Binding a mixed polar and nonpolar surface on a DUF2785 protein

The site on this target, a DUF2785 domain-containing protein from Levilactobacillus, mixes nonpolar patches with charged groups, most of them acidic, across helices and loops. A partner must cover the nonpolar surface while compensating any charge it removes from water. Here that partner is a 64-residue minibinder with two helices. All structures and effects on binding are computed predictions, not measurements.

Target sequence: MAPQFLTLQQALAHPDQALTPTQLTLMLANIGALDPTVRDQTIYSLFAQQFEQQTLSLDQKNRIARHLTQNHDLFASIDGPQSPLVFLRSFTALLTALVLSDDAQTHWLTPELRDHFFNDALTYLPRETDQRGWTVNGWADGVSHGADLLGAAWAHPAFSIDAVKAALHALTTVLLRQTQVFQFDEEPRLAMTLVMAFQAHHLTTDQLKNWLAMTDQQLWHGFDFDDLSRVARLHNWLSVLHHLMFLIPANAAIQAQITTLSQHYYQVNGYLPR

Starting binder: MLRDFSPELAERWDALRKPKVLRGLRPASADQGLSDEEIEELWEQHREKADRFYRIVAKAIRAQ

A model of the two together, with the target as the first chain:
């Protein structure tokens, strides 16, 4: 780790102490640092610790929020070829999720900034096509961090009922895009996004049932056993269904729907009679 | 995480030995010459980040 970051490691050891202005400046300038010890184990860990321990002042929180809106880090080169900028996007998504979760408790964001971050949450996940999990430079994990950001926004008390359709569409878009099986635990992360929304009472039983049925229909459309990308999508879908069955609070209607969709999979694949 | 949403699920989750990603189940690009110890550390970091995030969100939901 470069010596300039040692002050941040010292701050991690003292979670009850406020960040200095210089420490916060360094953290914001290095959200996407290539070195995972700096990016992940030091800077992100310190942000998460500070938010959890409530040691950030209102001025520090506002500096973080302004940085996130002014620098466009969340979408940096998102339409370009694969690059190290995935680390900046992915860890900006996590920091934005922390900001929204803290605002859910104390409502310190202006309505304009809050709406900006809600739009970011709805837009990032369906646009992030870099599917790398871990790399030689540590975790990228953009899909899972996008799911976290979406869940934080969706669970927020100010999240609009009018945005629920877009939130559900974002999840379907990720699932339809897949050409291979998930390998970095993305399925339970996507399921937990729905669980967070459901527990916040921002996703109804009827909305979730309809999404399950429509997403199942879209994923099965044009299914061909000779197309391994379609086989992989259905493996991913069945995994999400099973994680959701386990993780969601008891709900007979949702459990029946997941059972029906799982049985259809087994019938198509020859494990159950038609 | 789960302990903040459902104590029953949290107990089941804590009792479950979550398997490591087995070498035969990882894509070749993900197994970039890392040792077993390095892979274990990557998954521990992943788990710790998720646990902290869900703890924070669950607290925010309960505050509503």
């Amino acid at each position: 780790m470069a010596p300039q970051f040692l002050t941040l490691q010292q701050a991690l050891a003292h979670p009850d102490q406020a960040l200095t202005p210089t420490q916060l400046t360094l953290m914001l300038a290095n959200i996407g640092a290539l070195d995972p010890t700096v990016r992940d184990q030091t800077i992100y860990s310190l942000f998460a610790q500070q938010f959890e321990q409530q040691t950030l002042s209102l001025d520090q929180k506002n500096r973080i929020a302004r940085h996130l809106t002014q620098n466009h880090d969340l979408f940096a080169s998102i339409d370009g070829p694969q690059s190290p900028l995935v680390f900046l996007r992915s860890f900006t998504a996590l920091l934005t999720a922390l900001v929204l979760s803290d605002d859910a408790q104390t409502h310190w964001l202006t309505p304009e900034l809050r709406d900006h971050f809600f739009n970011d949450a709805l837009t990032y996940l369906p646009r992030e096509t870099d599917q790398r999990g871990w790399t030689v430079n540590g975790w990228a994990d953009g899909v899972s961090h996008g799911a976290d950001l979406l869940g934080a926004a969706w669970a927020h008390p100010a999240f609009s009922i009018d945005a629920v359709k877009a939130a559900l569409h974002a999840l379907t878009t990720v699932l339809l895009r897949q050409t291979q099986v998930f390998q970095f635990d993305e399925e339970p992360r996507l399921a937990m996004t729905l669980v967070m929304a459901f527990q916040a009472h921002h996703l109804t039983t009827d909305q979730l049932k309809n999404w399950l049925a429509m997403t199942d229909q879209q994923l099965w459309h044009g299914f061909d056993f000779d197309d391994l990308s379609r086989v992989a999508r259905l493996h991913n879908w069945l995994s999400v269904l099973h994680h959701l069955m386990f993780l969601i609070p008891a709900n007979a209607a949702i459990q029946a729907q997941i059972t029906t969709l799982s049985q259809h999979y087994y019938q198509v694949n020859g494990y159950l009679p038609r | 995480m789960l302990r903040d949403f459902s104590p029953e699920l949290a107990e089941r989750w804590d009792a479950l030995r979550k398997p490591k990603v087995l070498r035969g189940l990882r894509p070749a690009s993900a197994d970039q010459g890392l040792s077993d110890e390095e892979i274990e550390e990557l998954w521990e970091q992943h788990r710790e980040k998720a646990d902290r995030f869900y703890r924070i969100v669950a607290k925010a939901i309960r505050a509503q």

Each mutant is made from and compared with the baseline, the best binder so far.

1. Changing lysine 49 to glutamine, tyrosine 54 to isoleucine and arginine 55 to leucine makes predicted affinity far lower. In the baseline's second helix, Lys49 and Arg55 form salt bridges with target Asp40 and Glu52, while Tyr54 hydrogen-bonds to target Arg189 and covers Met192 and Met196. The mutant cannot be placed reliably. Losing those polar interactions is a plausible cause, though no single change can be blamed.

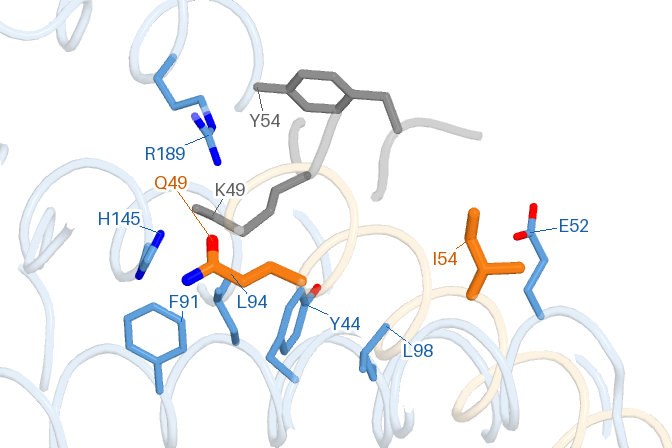
Lysine 49 to glutamine and tyrosine 54 to isoleucine, overlaid on the baseline pose near target Tyr44 and Arg189, with old side chains gray, new ones orange and target residues blue. The close-ups each come from a single predicted structure, whose polar contacts are dashed; the description keeps to bonds found in a majority of the models.

2. The mutant with tryptophan 43 to tyrosine, isoleucine 56 to arginine and glutamine 64 to arginine ranks far worse. Binder Trp43 originally rests among target Trp134, Trp139 and Phe184, Ile56 meets target Glu52, and terminal Gln64 hydrogen-bonds to the target's Ala155 backbone. No dependable pose emerges, so it is unclear whether the smaller ring or the bulky new cations are responsible.

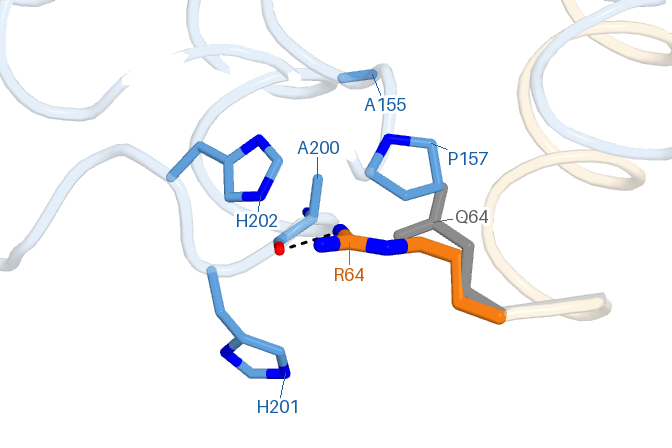
Glutamine 64 to arginine, near target Ala155, Pro157 and His202.

3. With arginine 3 to leucine, phenylalanine 5 to methionine and arginine 12 to glutamine, predicted affinity is far higher, and this mutant becomes the baseline. In the opening loop, Leu3 reaches target Val195, whereas Arg3 has no lasting partner. Position 5 leaves target Met192 and Gln199, and both Met5 and Gln12 only graze target Phe246. The binder shifts, bringing Trp13 of its first helix against target Pro188 and Met192, with a hydrogen bond to His243. This reseating may matter more than any one new side chain.

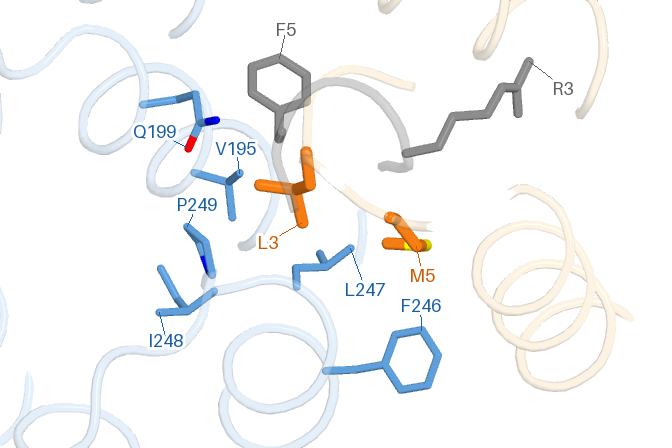
Arginine 3 to leucine and phenylalanine 5 to methionine near target Val195, Phe246 and Leu247, with the old binder overlaid on the new pose.

4. Valine 21 to tyrosine with phenylalanine 53 to lysine ranks far worse. In the baseline, Val21 touches target Asp185, and Phe53 lies against target Ala97, Asp148 and Met196. The mutant's placement is uncertain. Burying lysine may cost more than the nearby aspartate repays, or tyrosine may crowd the space that valine fits.

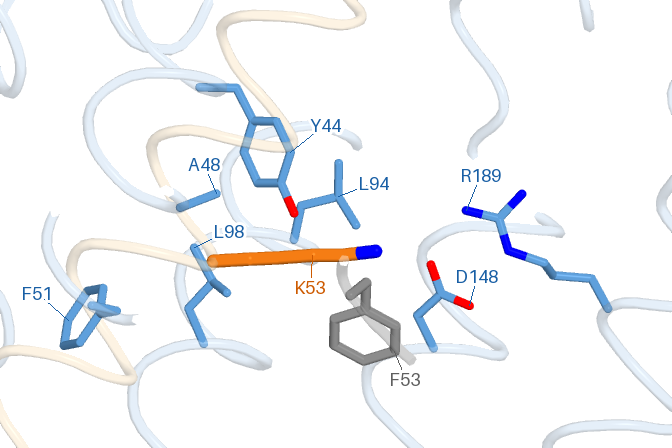
Phenylalanine 53 to lysine, overlaid on the baseline pose near target Leu94, Leu98 and Asp148.

5. Predicted affinity is higher after proline 27 to glycine and glutamate 48 to alanine, and both changes join the baseline. Neither position holds a steady target contact before or after. Elsewhere, binder Arg17 gains contact with target Asp185, and binder Ser29 and Leu34 settle against target Trp134, which loses its hydrogen bond to binder Gln32. The benefit seems indirect, perhaps because removing proline lets the end of the first helix adjust.

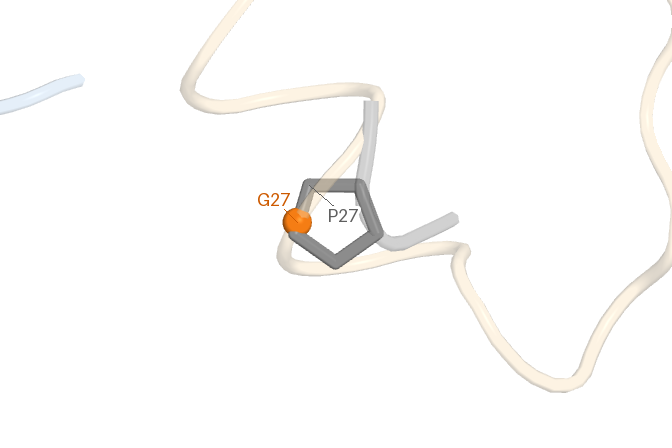
Proline 27 to glycine, with no target residue near enough to draw.

6. Leucine 42 to valine and histidine 46 to lysine leave the ranking about the same, so the baseline stays. Val42 keeps target Trp134 and adds Trp139. Lys46 trades histidine's hydrogen bond to target Asp185 for a salt bridge with Asp141 and a hydrogen bond to the Phe184 backbone. It also approaches target Arg189, whose like charge may cancel the gain.

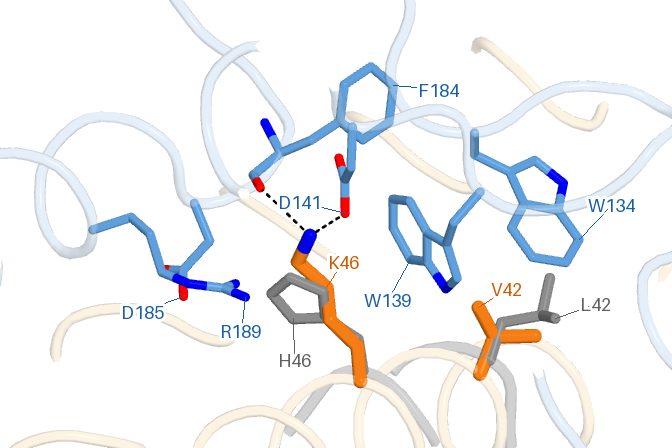
Histidine 46 to lysine and leucine 42 to valine, near target Trp139, Asp141 and Arg189.

7. A mutant combining glycine 24 to alanine, leucine 25 to valine and lysine 49 to arginine ranks about level and is not kept. Ala24 meets target Gln183 and Phe184 more fully, but the shorter Val25 loses target Trp134 and Phe184. Arg49 retains the salt bridge to target Asp40, adds Asp141 and reaches Phe91, Leu94 and Trp139. Gains and losses may balance.

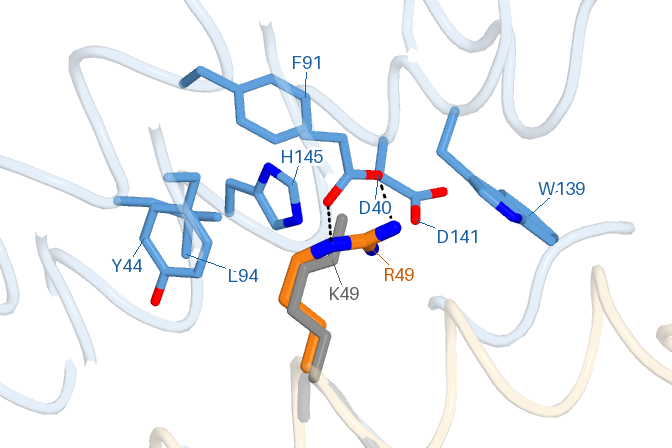
Lysine 49 to arginine, near target Asp40, Tyr44 and Asp141.

8. Arginine 17 to lysine with isoleucine 56 to glutamine leaves predicted affinity essentially unchanged, and the baseline stands. Lys17 preserves the salt bridge to target Asp185, suggesting that either cation serves. Gln56 only brushes target Glu52 and Leu98, which isoleucine contacts more closely, at little apparent cost.

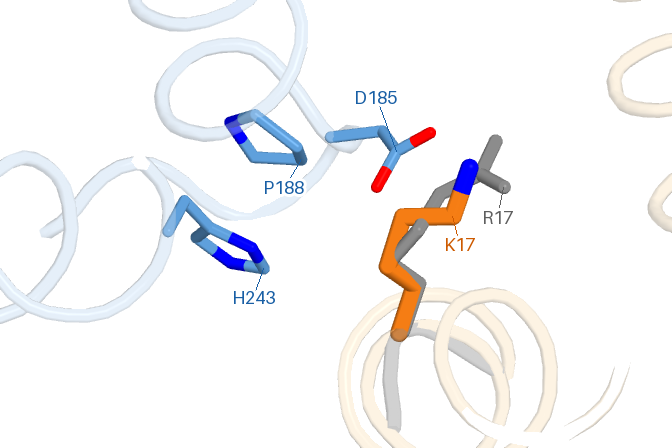
Arginine 17 to lysine, near target Asp185, Pro188 and His243.

9. Tryptophan 13 to tyrosine, tyrosine 54 to tryptophan and lysine 59 to arginine together rank much like the baseline, which is retained. Tyr13 still hydrogen-bonds to target His243 but gives up Pro188 and Met192. Trp54 keeps target Met192 and exchanges Met196 for Arg189. Arg59 turns glancing contacts into hydrogen bonds with target Gln105 and the backbone of Phe51 and Glu52, possibly just replacing bonds to water.

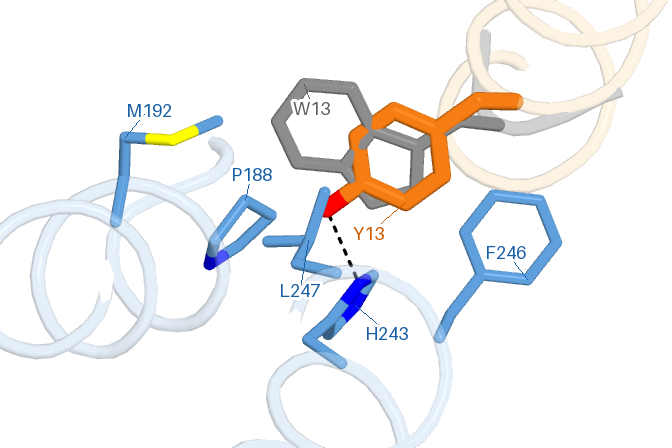
Tryptophan 13 to tyrosine, near target Pro188, His243 and Phe246.

10. Predicted affinity hardly moves with leucine 3 to arginine, leucine 9 to glutamate and glutamate 41 to alanine, and none is adopted. Arg3 replaces nonpolar contact at target Val195 and Leu247 with hydrogen bonds to the backbone of Phe246 and Leu247. Glu9 loosens contact with target Phe246, and position 41 stays off the interface. Arginine's return suggests that Leu3 alone does not explain the third mutant's gain.

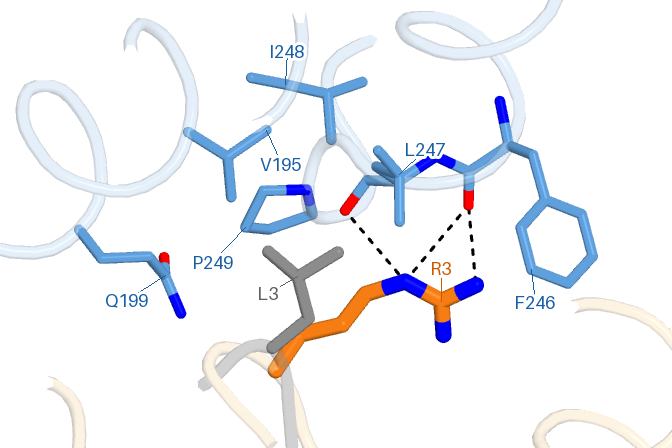
Leucine 3 to arginine, near target Val195, Phe246 and Leu247.

11. Tryptophan 13 to phenylalanine with alanine 28 to methionine ranks about the same and is set aside. Phe13 keeps target Pro188, Phe246 and Leu247 but loses Met192 and the hydrogen bond to His243, so that bond appears dispensable. Met28, although larger, touches the same target residues as alanine, Trp134 and Phe184.

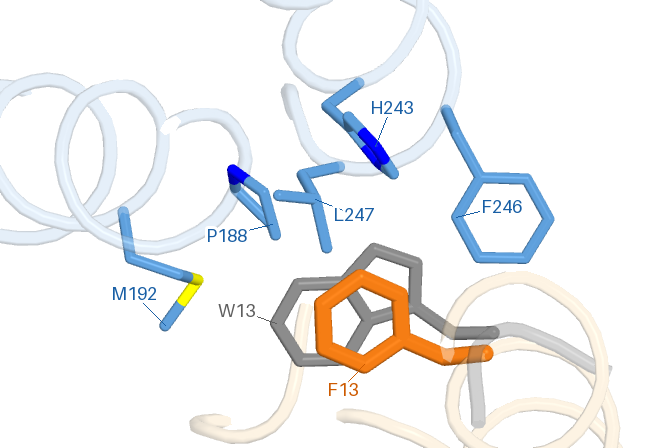
Tryptophan 13 to phenylalanine, near target Pro188, Met192 and His243.

12. Leucine 3 to arginine and leucine 9 to glutamate, now with aspartate 31 to proline, again give similar predicted affinity, and the baseline holds. Arg3 exchanges target Val195 for backbone hydrogen bonds at Phe246 and Leu247, while Glu9 only skims target Phe246. Loop position 31 has no stable target partner as either residue, which may explain its tolerance of proline.

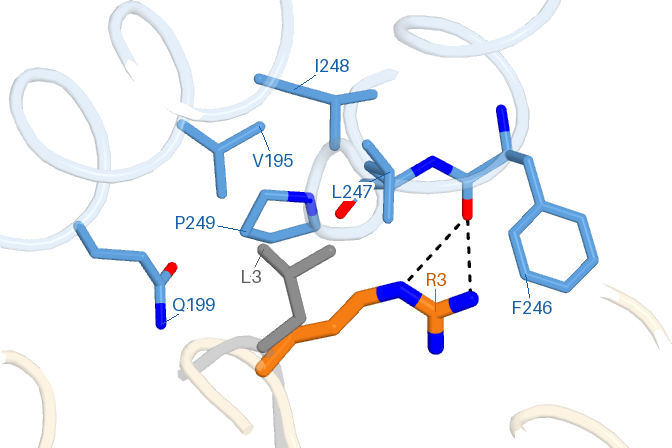
Leucine 3 to arginine, beside target Phe246, Leu247 and Pro249.

13. Arginine 17 to aspartate with glutamine 32 to leucine ranks worse. Asp17 hydrogen-bonds to target His243, but forfeits the salt bridge and puts negative charge beside target Asp185 and Glu187. In the binder's loop, Leu32 keeps target Val136 and adds Trp134. Since lysine is tolerated at position 17, charge reversal is the likelier cause, even though binder Arg47 now pairs with target Asp185.

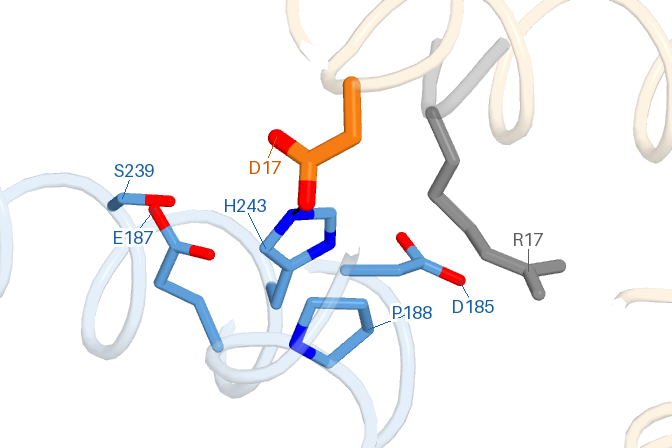
Arginine 17 to aspartate, near target Asp185, Glu187 and His243.

14. After leucine 9 to glutamine and lysine 20 to leucine, predicted affinity is about unchanged, and neither is kept. Gln9 has only faint contact with target Phe246. Leu20 loses lysine's salt bridge to target Glu187 and its hydrogen bond to the Phe182 backbone. The contacts do not explain why these losses cost so little.

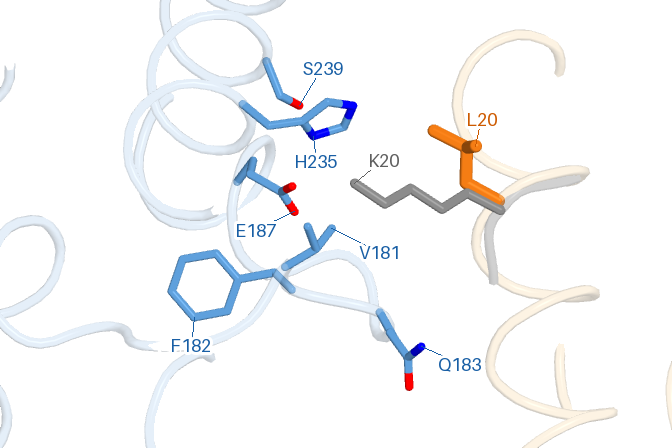
Lysine 20 to leucine, near target Phe182, Gln183 and Glu187.

15. Leucine 9 to phenylalanine, isoleucine 56 to proline and isoleucine 61 to threonine give lower predicted affinity. Phe9 keeps target Phe246 and adds Leu247, but the second helix loosens. Pro56 loses target Glu52 and Leu98, Thr61 scarcely reaches target Ala155 and Ala200, and binder Ala60 leaves target Ser101 and Gln105. Glutamine is tolerated at position 56, so helix distortion by proline or lost nonpolar contact at 61 may be responsible.

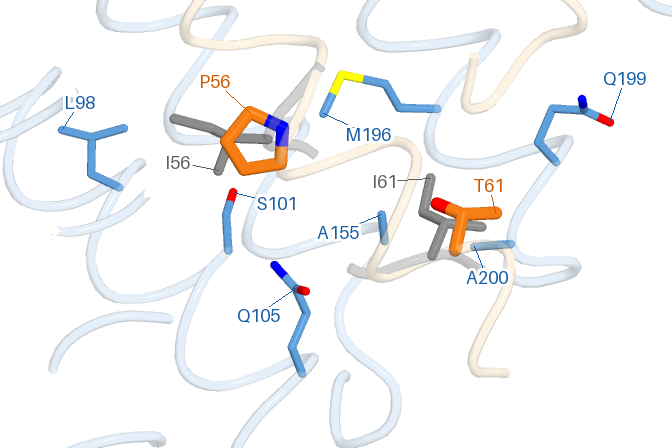
Isoleucine 61 to threonine and isoleucine 56 to proline, near target Leu98, Ala155 and Ala200.

16. The mutant with glycine 24 to alanine, alanine 28 to methionine and tyrosine 54 to phenylalanine ranks alongside the baseline without replacing it. Ala24 firms up contact with target Gln183 and Phe184, while Met28 keeps alanine's partners. Phe54 still covers target Met192 and Met196 and also touches Arg189, suggesting that tyrosine's hydroxyl is unnecessary.

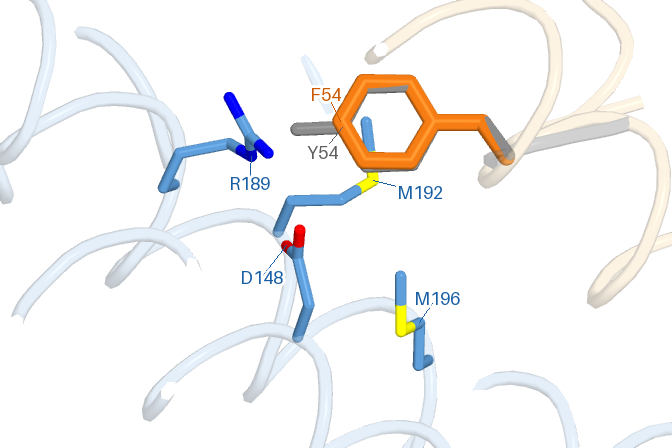
Tyrosine 54 to phenylalanine, near target Arg189, Met192 and Met196.

The best design overall is the fifth mutant, which ranks far better than the start and has a confidently predicted interface. It carries the new residues Leu3, Met5, Gln12, Gly27 and Ala48.

Final binder: MLLDMSPELAEQWDALRKPKVLRGLRGASADQGLSDEEIEELWEQHRAKADRFYRIVAKAIRAQ

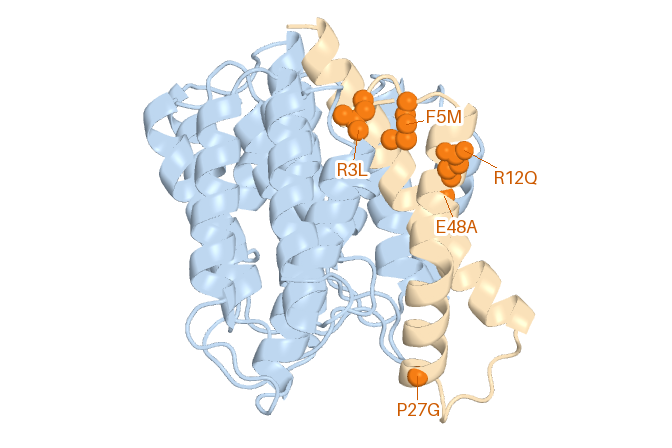
The whole final complex, with the target pale blue, the binder pale orange and side chains that differ from the start as orange spheres.

The predictions favor a binder that engages with both helices. On the first, they suggest an aromatic ring at position 13 against target Phe246 and Leu247, and a cation at 17 beside target Asp185, with the helix end and following loop resting on target Trp134. On the second, they support a cation at 49 for target Asp40, aromatic rings at 53 and 54 around target Met196 and Met192, and a nonpolar side chain at 61 by target Ala155 and Ala200. Binder Arg52 and Arg55 pair with target Glu52.

Because the changes come in groups, these preferences are inferences. The predictions argue against an acid at 17, a charge at 53 combined with bulk at 21, proline at 56 combined with a polar residue at 61, and jointly stripping the polar groups from 49, 54 and 55. A smaller ring at 43 with arginines at 56 and 64 is also disfavored. Extra local contacts alone seldom raise predicted affinity, and both gains accompany new contacts away from the changed positions.